Side-chain changes in a minibinder directed at a Corynebacterium winged helix protein

The target was a winged helix DNA-binding domain-containing protein from Corynebacterium, and the sequence used may represent only one domain of it. The binding site spanned a helical surface and adjoining strands, and the starting design was a helical minibinder of 78 residues.

Target sequence: MENESRPIMDMKQALIGLNPLFHSPNRLAIVSCLASVDTATYQVLKEYLGLSYPSLSKNISTLEEAEIVSVSKNFIGKKPETNLAITRKGRRSFEEYLACLDQIVTGFRAYDDK

Starting binder sequence: SELRRIAKKILELGEEKIDESKLEEILRMDPEDVMDELIEALEEHLSEDEIQFAMSNRREFVRIFAEELEEFKRARSQ

The binder's third helix initially met target Ser52 and Pro54. Its fourth helix covered target Tyr53 and reached the strand residues Lys73, Pro80 and Thr82, while its fifth lay against target Ser57, Lys58 and Glu65. All structures and effects on binding described here were computed, not measured. Each candidate was made from, and compared with, the best design so far, termed the parent.

1. D36N+Q52K+F53K gave a much poorer predicted binder than the starting design. In the parent, binder Asp36, Gln52 and Phe53 rested against target Pro54, Tyr53 and Pro80, respectively, but the candidate could not be placed reliably on the target. Two new lysines and a lost acid may have been ill suited to a site already bearing several lysines, although no single change could be blamed.

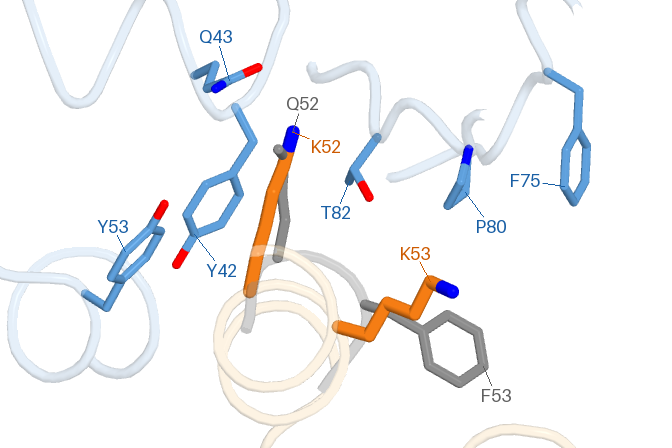
Q52K+F53K near target Tyr53, Phe75 and Pro80, with old side chains in gray, new ones in orange and target residues in blue. Throughout, dashed lines are the polar contacts of just the one model drawn; the text counts only contacts that most of the models share.

2. R58N was predicted to be strongly deleterious. Binder Arg58, in the fifth helix, had formed a hydrogen bond to the backbone of target Pro54 while lying along target Ser57 and Lys58. With asparagine, no dependable model of the complex emerged. This much shorter side chain can donate hydrogen bonds, but probably could not span the same distance.

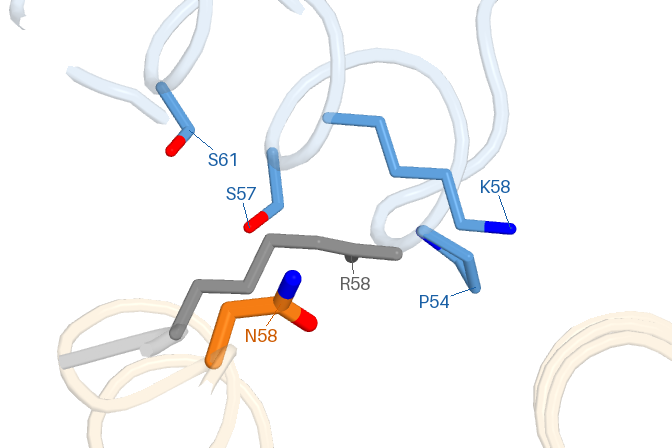
R58N beside target Pro54, Ser57 and Lys58.

3. The R58Q candidate was predicted to bind far more weakly. Glutamine is one methylene longer than asparagine, yet the binder's placement was again uncertain. A neutral amide thus seemed unable to replace arginine, whose long stem and guanidinium tip allowed it both to cover the target helix and to bond with its backbone.

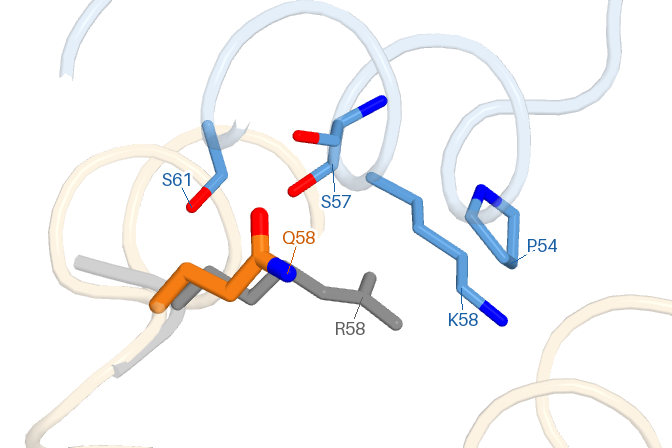
R58Q superimposed on the parent's pose, with target Pro54, Ser57 and Lys58.

4. Q52I produced a much better predicted binder. In the fourth helix, binder Gln52 had touched target Tyr53, whereas isoleucine lay against both Tyr53 and Gln43 of the target. A branched hydrocarbon plausibly suited the aromatic ring better than a flexible amide, which is costly to remove from water. This candidate became the parent.

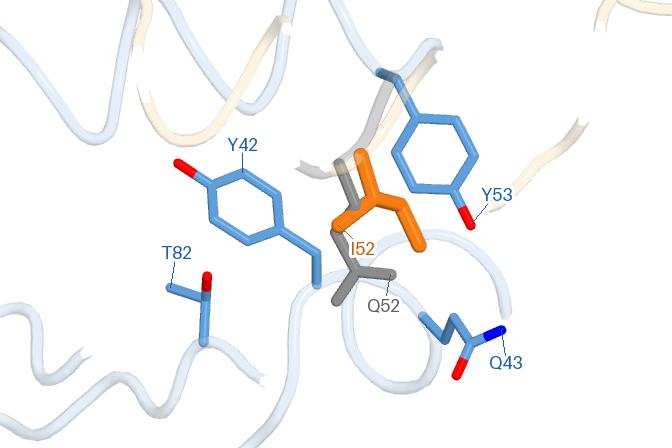
Q52I among target Tyr42, Gln43 and Tyr53.

5. With E48R+I51M+M55P, predicted binding was much weaker. Binder Glu48 had been hydrogen-bonded to target Gln43 and Tyr53, Ile51 had touched the same tyrosine, and Met55 had covered target Tyr53, Pro54 and Ser57. No trustworthy arrangement was found for the candidate. Proline may have distorted the fourth helix, and the charge reversal removed a hydrogen-bond acceptor, but these effects were not separable.

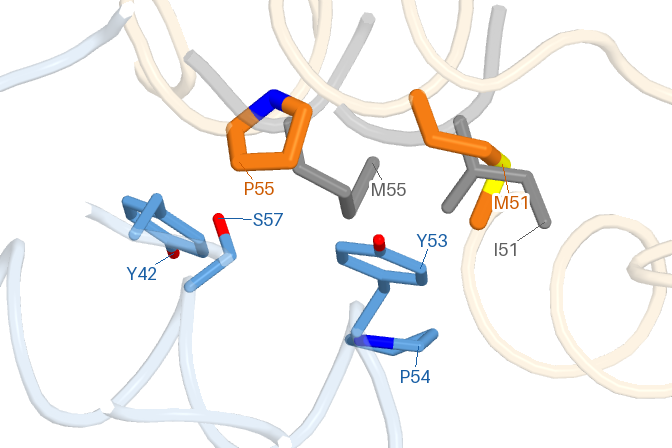
I51M+M55P facing target Tyr53, Pro54 and Ser57.

6. E48M+N57L+R58E was a far poorer predicted binder. All three original side chains had made hydrogen bonds to the target: Glu48 to Gln43 and Tyr53, Asn57 to Lys73, and Arg58 to the Pro54 backbone. The candidate had no well-defined binding mode. Although binder Arg58 sat near the like charge of target Lys58, any benefit from reversing it evidently failed to offset the combined losses.

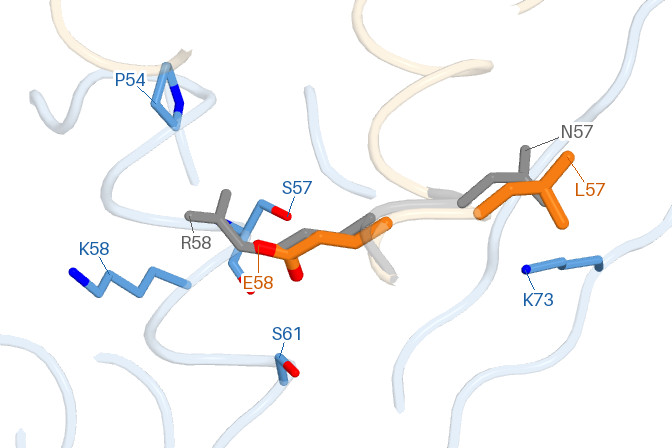
N57L+R58E overlaid on the parent's pose, with target Pro54, Lys58 and Lys73.

7. The combination D36M+E40M+M55A was predicted to be highly deleterious. In the parent, all three binder residues had gathered around target Pro54, and Glu40 had also bonded to target Ser52. The new complex could not be modelled with confidence. Alanine would cover less surface than Met55, and methionine is a poor partner for a serine hydroxyl, so either loss could have contributed.

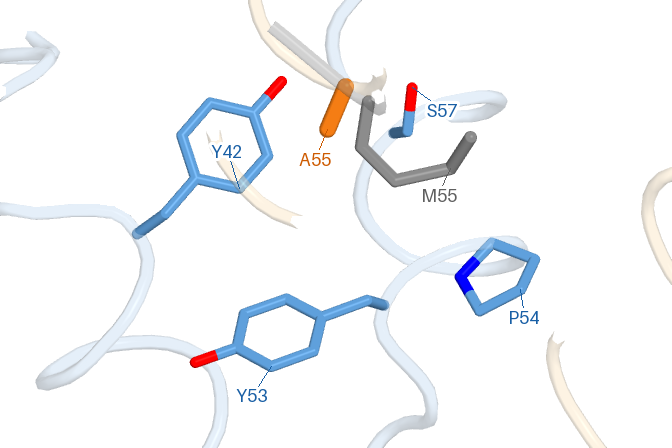
M55A opposite target Tyr53, Pro54 and Ser57.

8. E40D was predicted to be essentially neutral. The shorter acid in the binder's third helix kept the hydrogen bond to target Ser52 and the contact with target Pro54, giving up only its packing against the serine. The carboxylate therefore appeared to matter more than the length of its stem. The change was not carried forward.

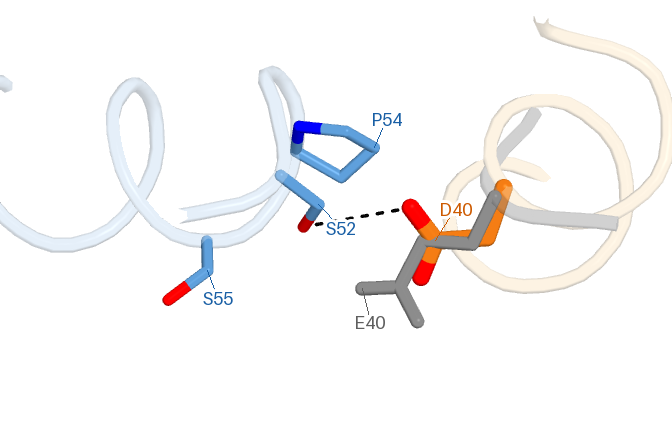
E40D next to target Ser52, Pro54 and Ser55.

9. The N57R candidate was predicted to bind more tightly. Binder Asn57, in the loop between the fourth and fifth helices, had made a hydrogen bond to target Lys73, and arginine instead rested against that lysine. Since both were positively charged, the gain may have come from contact between their long aliphatic stems. N57R joined Q52I in the parent.

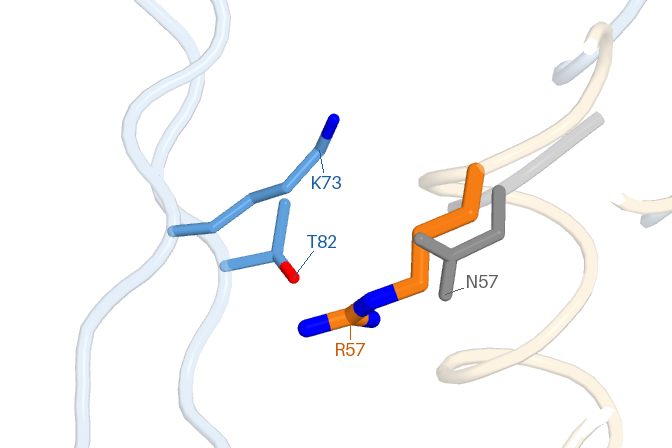
N57R with target Lys73 and Thr82.

10. F53I+M55E+R59K greatly weakened predicted binding. Binder Phe53 had lain against target Pro80 and Met55 across target Tyr53, Pro54 and Ser57, while Arg59 only grazed target Ser61 and Glu65. The candidate's position on the target was unresolved. Placing a carboxylate against tyrosine and proline rings was a likely penalty, though that change was not tested alone.

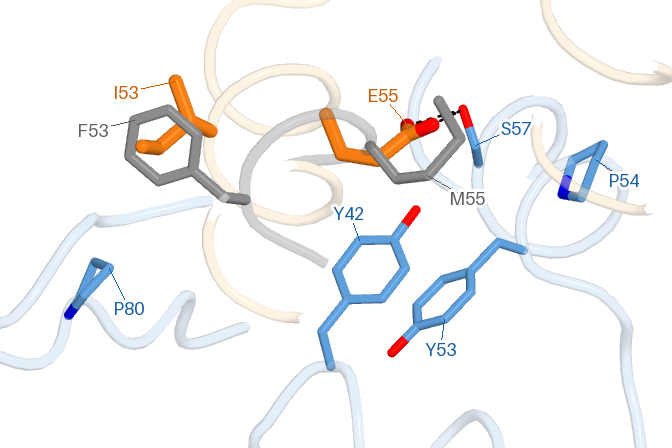
F53I+M55E near target Tyr53, Pro54 and Pro80.

11. D49Y+I52M+R59H yielded a much poorer predicted binder. Binder position 49 exchanged its contact with target Lys79 for one with Pro80. Met52 kept target Tyr53 but also shifted to Pro80, leaving Tyr42, and His59 merely brushed target Glu65. Binder Ser56 lost its hydrogen bond to target Thr82. Crowding around the proline may have disturbed the fit against the strands, but the responsible change was not identified.

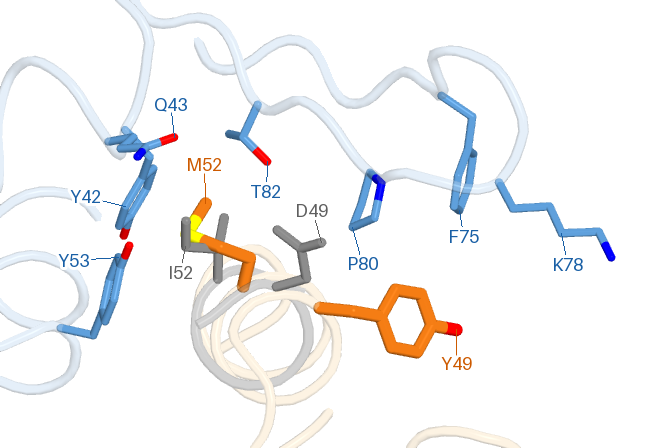
D49Y+I52M amid target Tyr42, Tyr53, Pro80 and Thr82.

12. R58Y was predicted to be severely deleterious. Tyrosine still lay along target Ser57 and Lys58 but lacked arginine's hydrogen bond to the target Pro54 backbone, and a new salt bridge between binder Asp36 and target Lys58 did not compensate. Together with the two amide replacements, this suggested that the position needed a suitably placed donor as well as bulk.

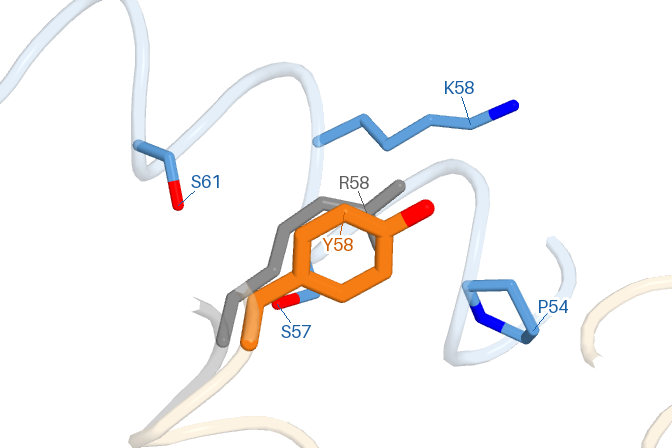
R58Y alongside target Pro54, Ser57 and Lys58.

13. Far weaker binding was predicted for E43L+E48A+R59E. In the parent, binder Glu43 had formed a salt bridge with target Lys46, Glu48 had touched target Gln43 and bonded to Tyr53, and Arg59 had made only marginal contact. No reliable complex was obtained. Removing two acids with polar partners was a plausible cause, although the new acid near target Glu65 might also have been repelled.

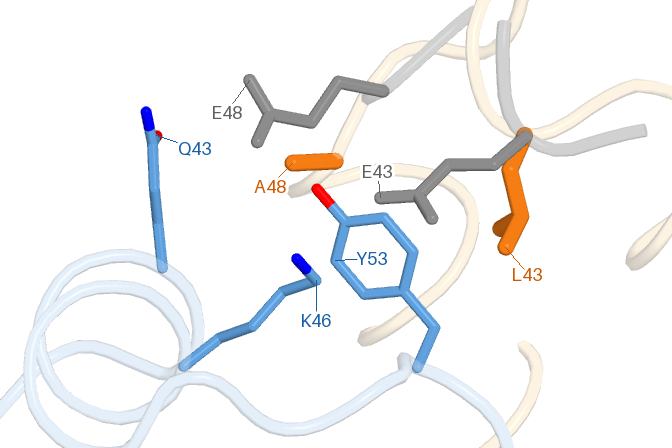
E43L+E48A with target Gln43, Lys46 and Tyr53.

14. I51W made the design a much poorer predicted binder. Tryptophan touched target Tyr53, as isoleucine had, and binder Glu43 gained contact with that ring. However, binder Glu48 and Ile52 no longer packed against it, and Met55 lost target Pro54. The large indole appeared to keep its own contact at the expense of its neighbours in the fourth helix.

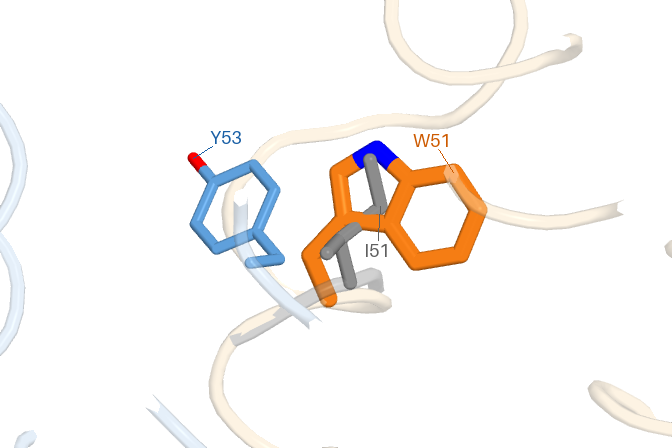
I51W beside target Tyr53.

15. The single change I52M was predicted to weaken binding greatly. Methionine retained isoleucine's contacts with target Tyr42 and Tyr53 and also reached Pro80, which binder Phe53 ceased to touch. Hydrophobicity alone was apparently insufficient: the compact, branched isoleucine may have fitted where a longer, flexible chain intruded on a neighbour. This change could have accounted for much of the loss in candidate 11.

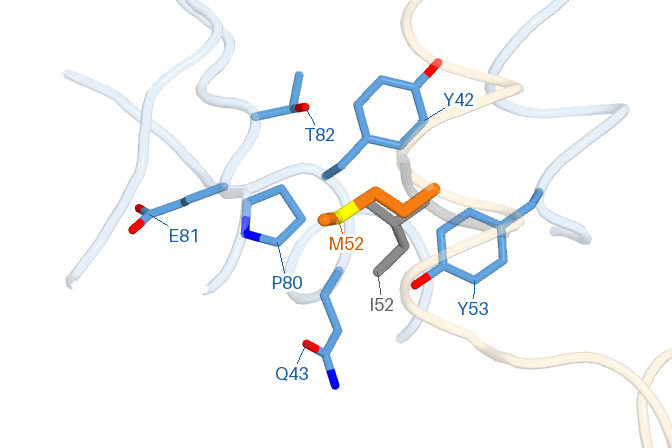
I52M among target Tyr42, Tyr53 and Pro80.

16. F53E was predicted to be deleterious. The binder traded phenylalanine's contact with target Pro80 for a salt bridge to target Lys73. In addition, binder Ser56 lost its hydrogen bond to target Thr82, and binder Arg57 no longer lay against Lys73. The new ion pair seemed to be worth less than the aromatic contact and the neighbouring interactions lost with it.

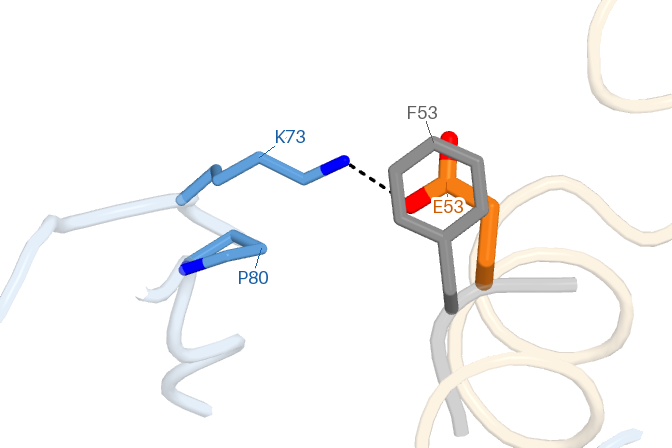
F53E with target Lys73 and Pro80.

17. D36N alone gave a poorer predicted binder. Asparagine touched target Pro54 just as binder Asp36 had, so the contacts did not explain the result. Loss of a longer-range attraction to target Lys58 was one possibility, since the change removed a charge while largely preserving shape.

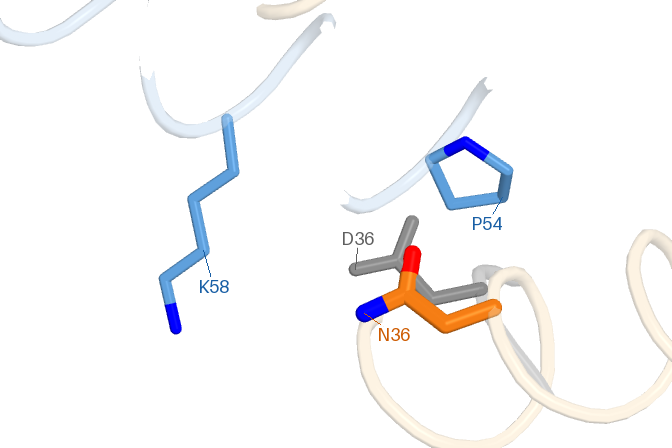
D36N near target Pro54 and Lys58.

18. I51V+R57Y+R59K was predicted to be beneficial. Binder Val51 still touched target Tyr53, Tyr57 kept the contact with target Lys73, and Lys59 only skimmed target Glu65. The backbone hydrogen bond between binder Met55 and target Ser57 was lost. Tyrosine may have offered Lys73 a broad surface without arginine's like charge, but the contacts showed no clear gain and no change was isolated. All three passed into the parent.

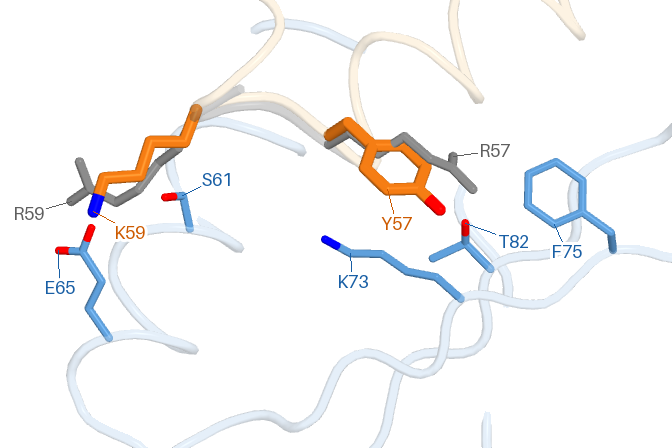
R57Y+R59K facing target Ser61, Glu65 and Lys73.

19. The V51Q+F53Y+R58E candidate was predicted to bind much more weakly. Binder Gln51 stayed against target Tyr53, and the new tyrosine touched target Phe75 as well as Pro80. Binder Glu58 kept a hydrogen bond to target Ser57 but not to the Pro54 backbone. Target Lys58 gained salt bridges with binder Glu58, Glu32 and Asp36 while losing that with Asp33. Binder Asp49 reached target Pro80, but Ile52 lost target Tyr42 and Gln43. The added charge pairs apparently could not make up for the lost backbone bond and packing, although the changes could not be judged individually.

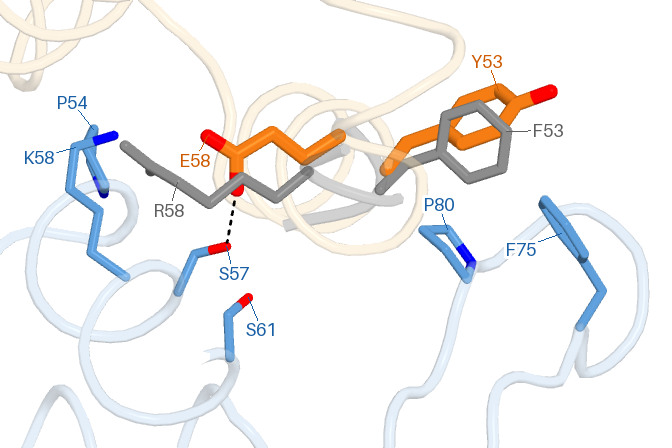
F53Y+R58E with target Pro54, Ser57, Lys58, Phe75 and Pro80.

The best design overall was candidate 18, which differed from the start by I51V+Q52I+N57Y+R59K. It was a much better predicted binder than the starting design, and its interface was modelled with confidence.

Final binder sequence: SELRRIAKKILELGEEKIDESKLEEILRMDPEDVMDELIEALEEHLSEDEVIFAMSYRKEFVRIFAEELEEFKRARSQ

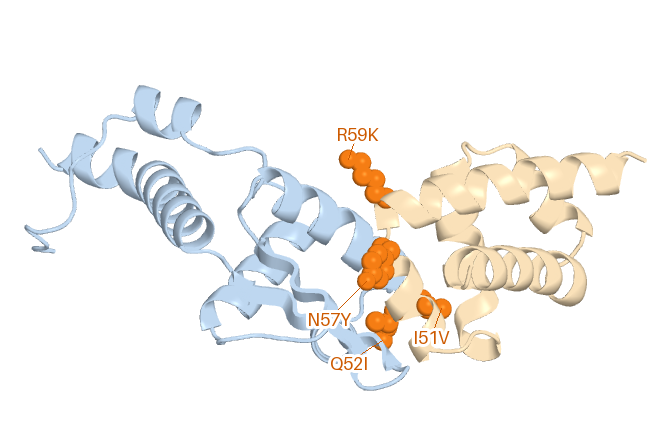
The whole final complex, with the target in pale blue, the binder in pale orange and side chains differing from the start as orange spheres.

Taken together, the predictions favored a closely fitted nonpolar surface on the binder's fourth helix, centred on target Tyr53 and Pro54. Isoleucine at binder position 52 gave the largest gain, while position 51 accommodated valine or isoleucine. Binder Met55 spanned both target rings, though it was only ever replaced alongside other residues, and Phe53 covered target Pro80. Binder position 58 called for arginine, probably for its reach to the target Pro54 backbone. At position 57, the preferred side chains were large ones able to lie against target Lys73, namely arginine or, in combination with other changes, tyrosine.

Around this core, the favored design paired binder Asp33, Glu43 and Asp49 with target Lys58, Lys46 and Lys79, respectively, and kept an acid at position 36. Hydrogen bonds linked binder Glu48 to target Gln43 and Tyr53, binder Ser56 to target Lys73 and Thr82, and either acid at binder position 40 to target Ser52. The predictions disfavored replacing binder Arg58, placing tryptophan at 51 or methionine at 52, putting an acid at 53, and neutralizing Asp36. New salt bridges did not rescue predicted binding when established packing or hydrogen bonds were lost at the same time.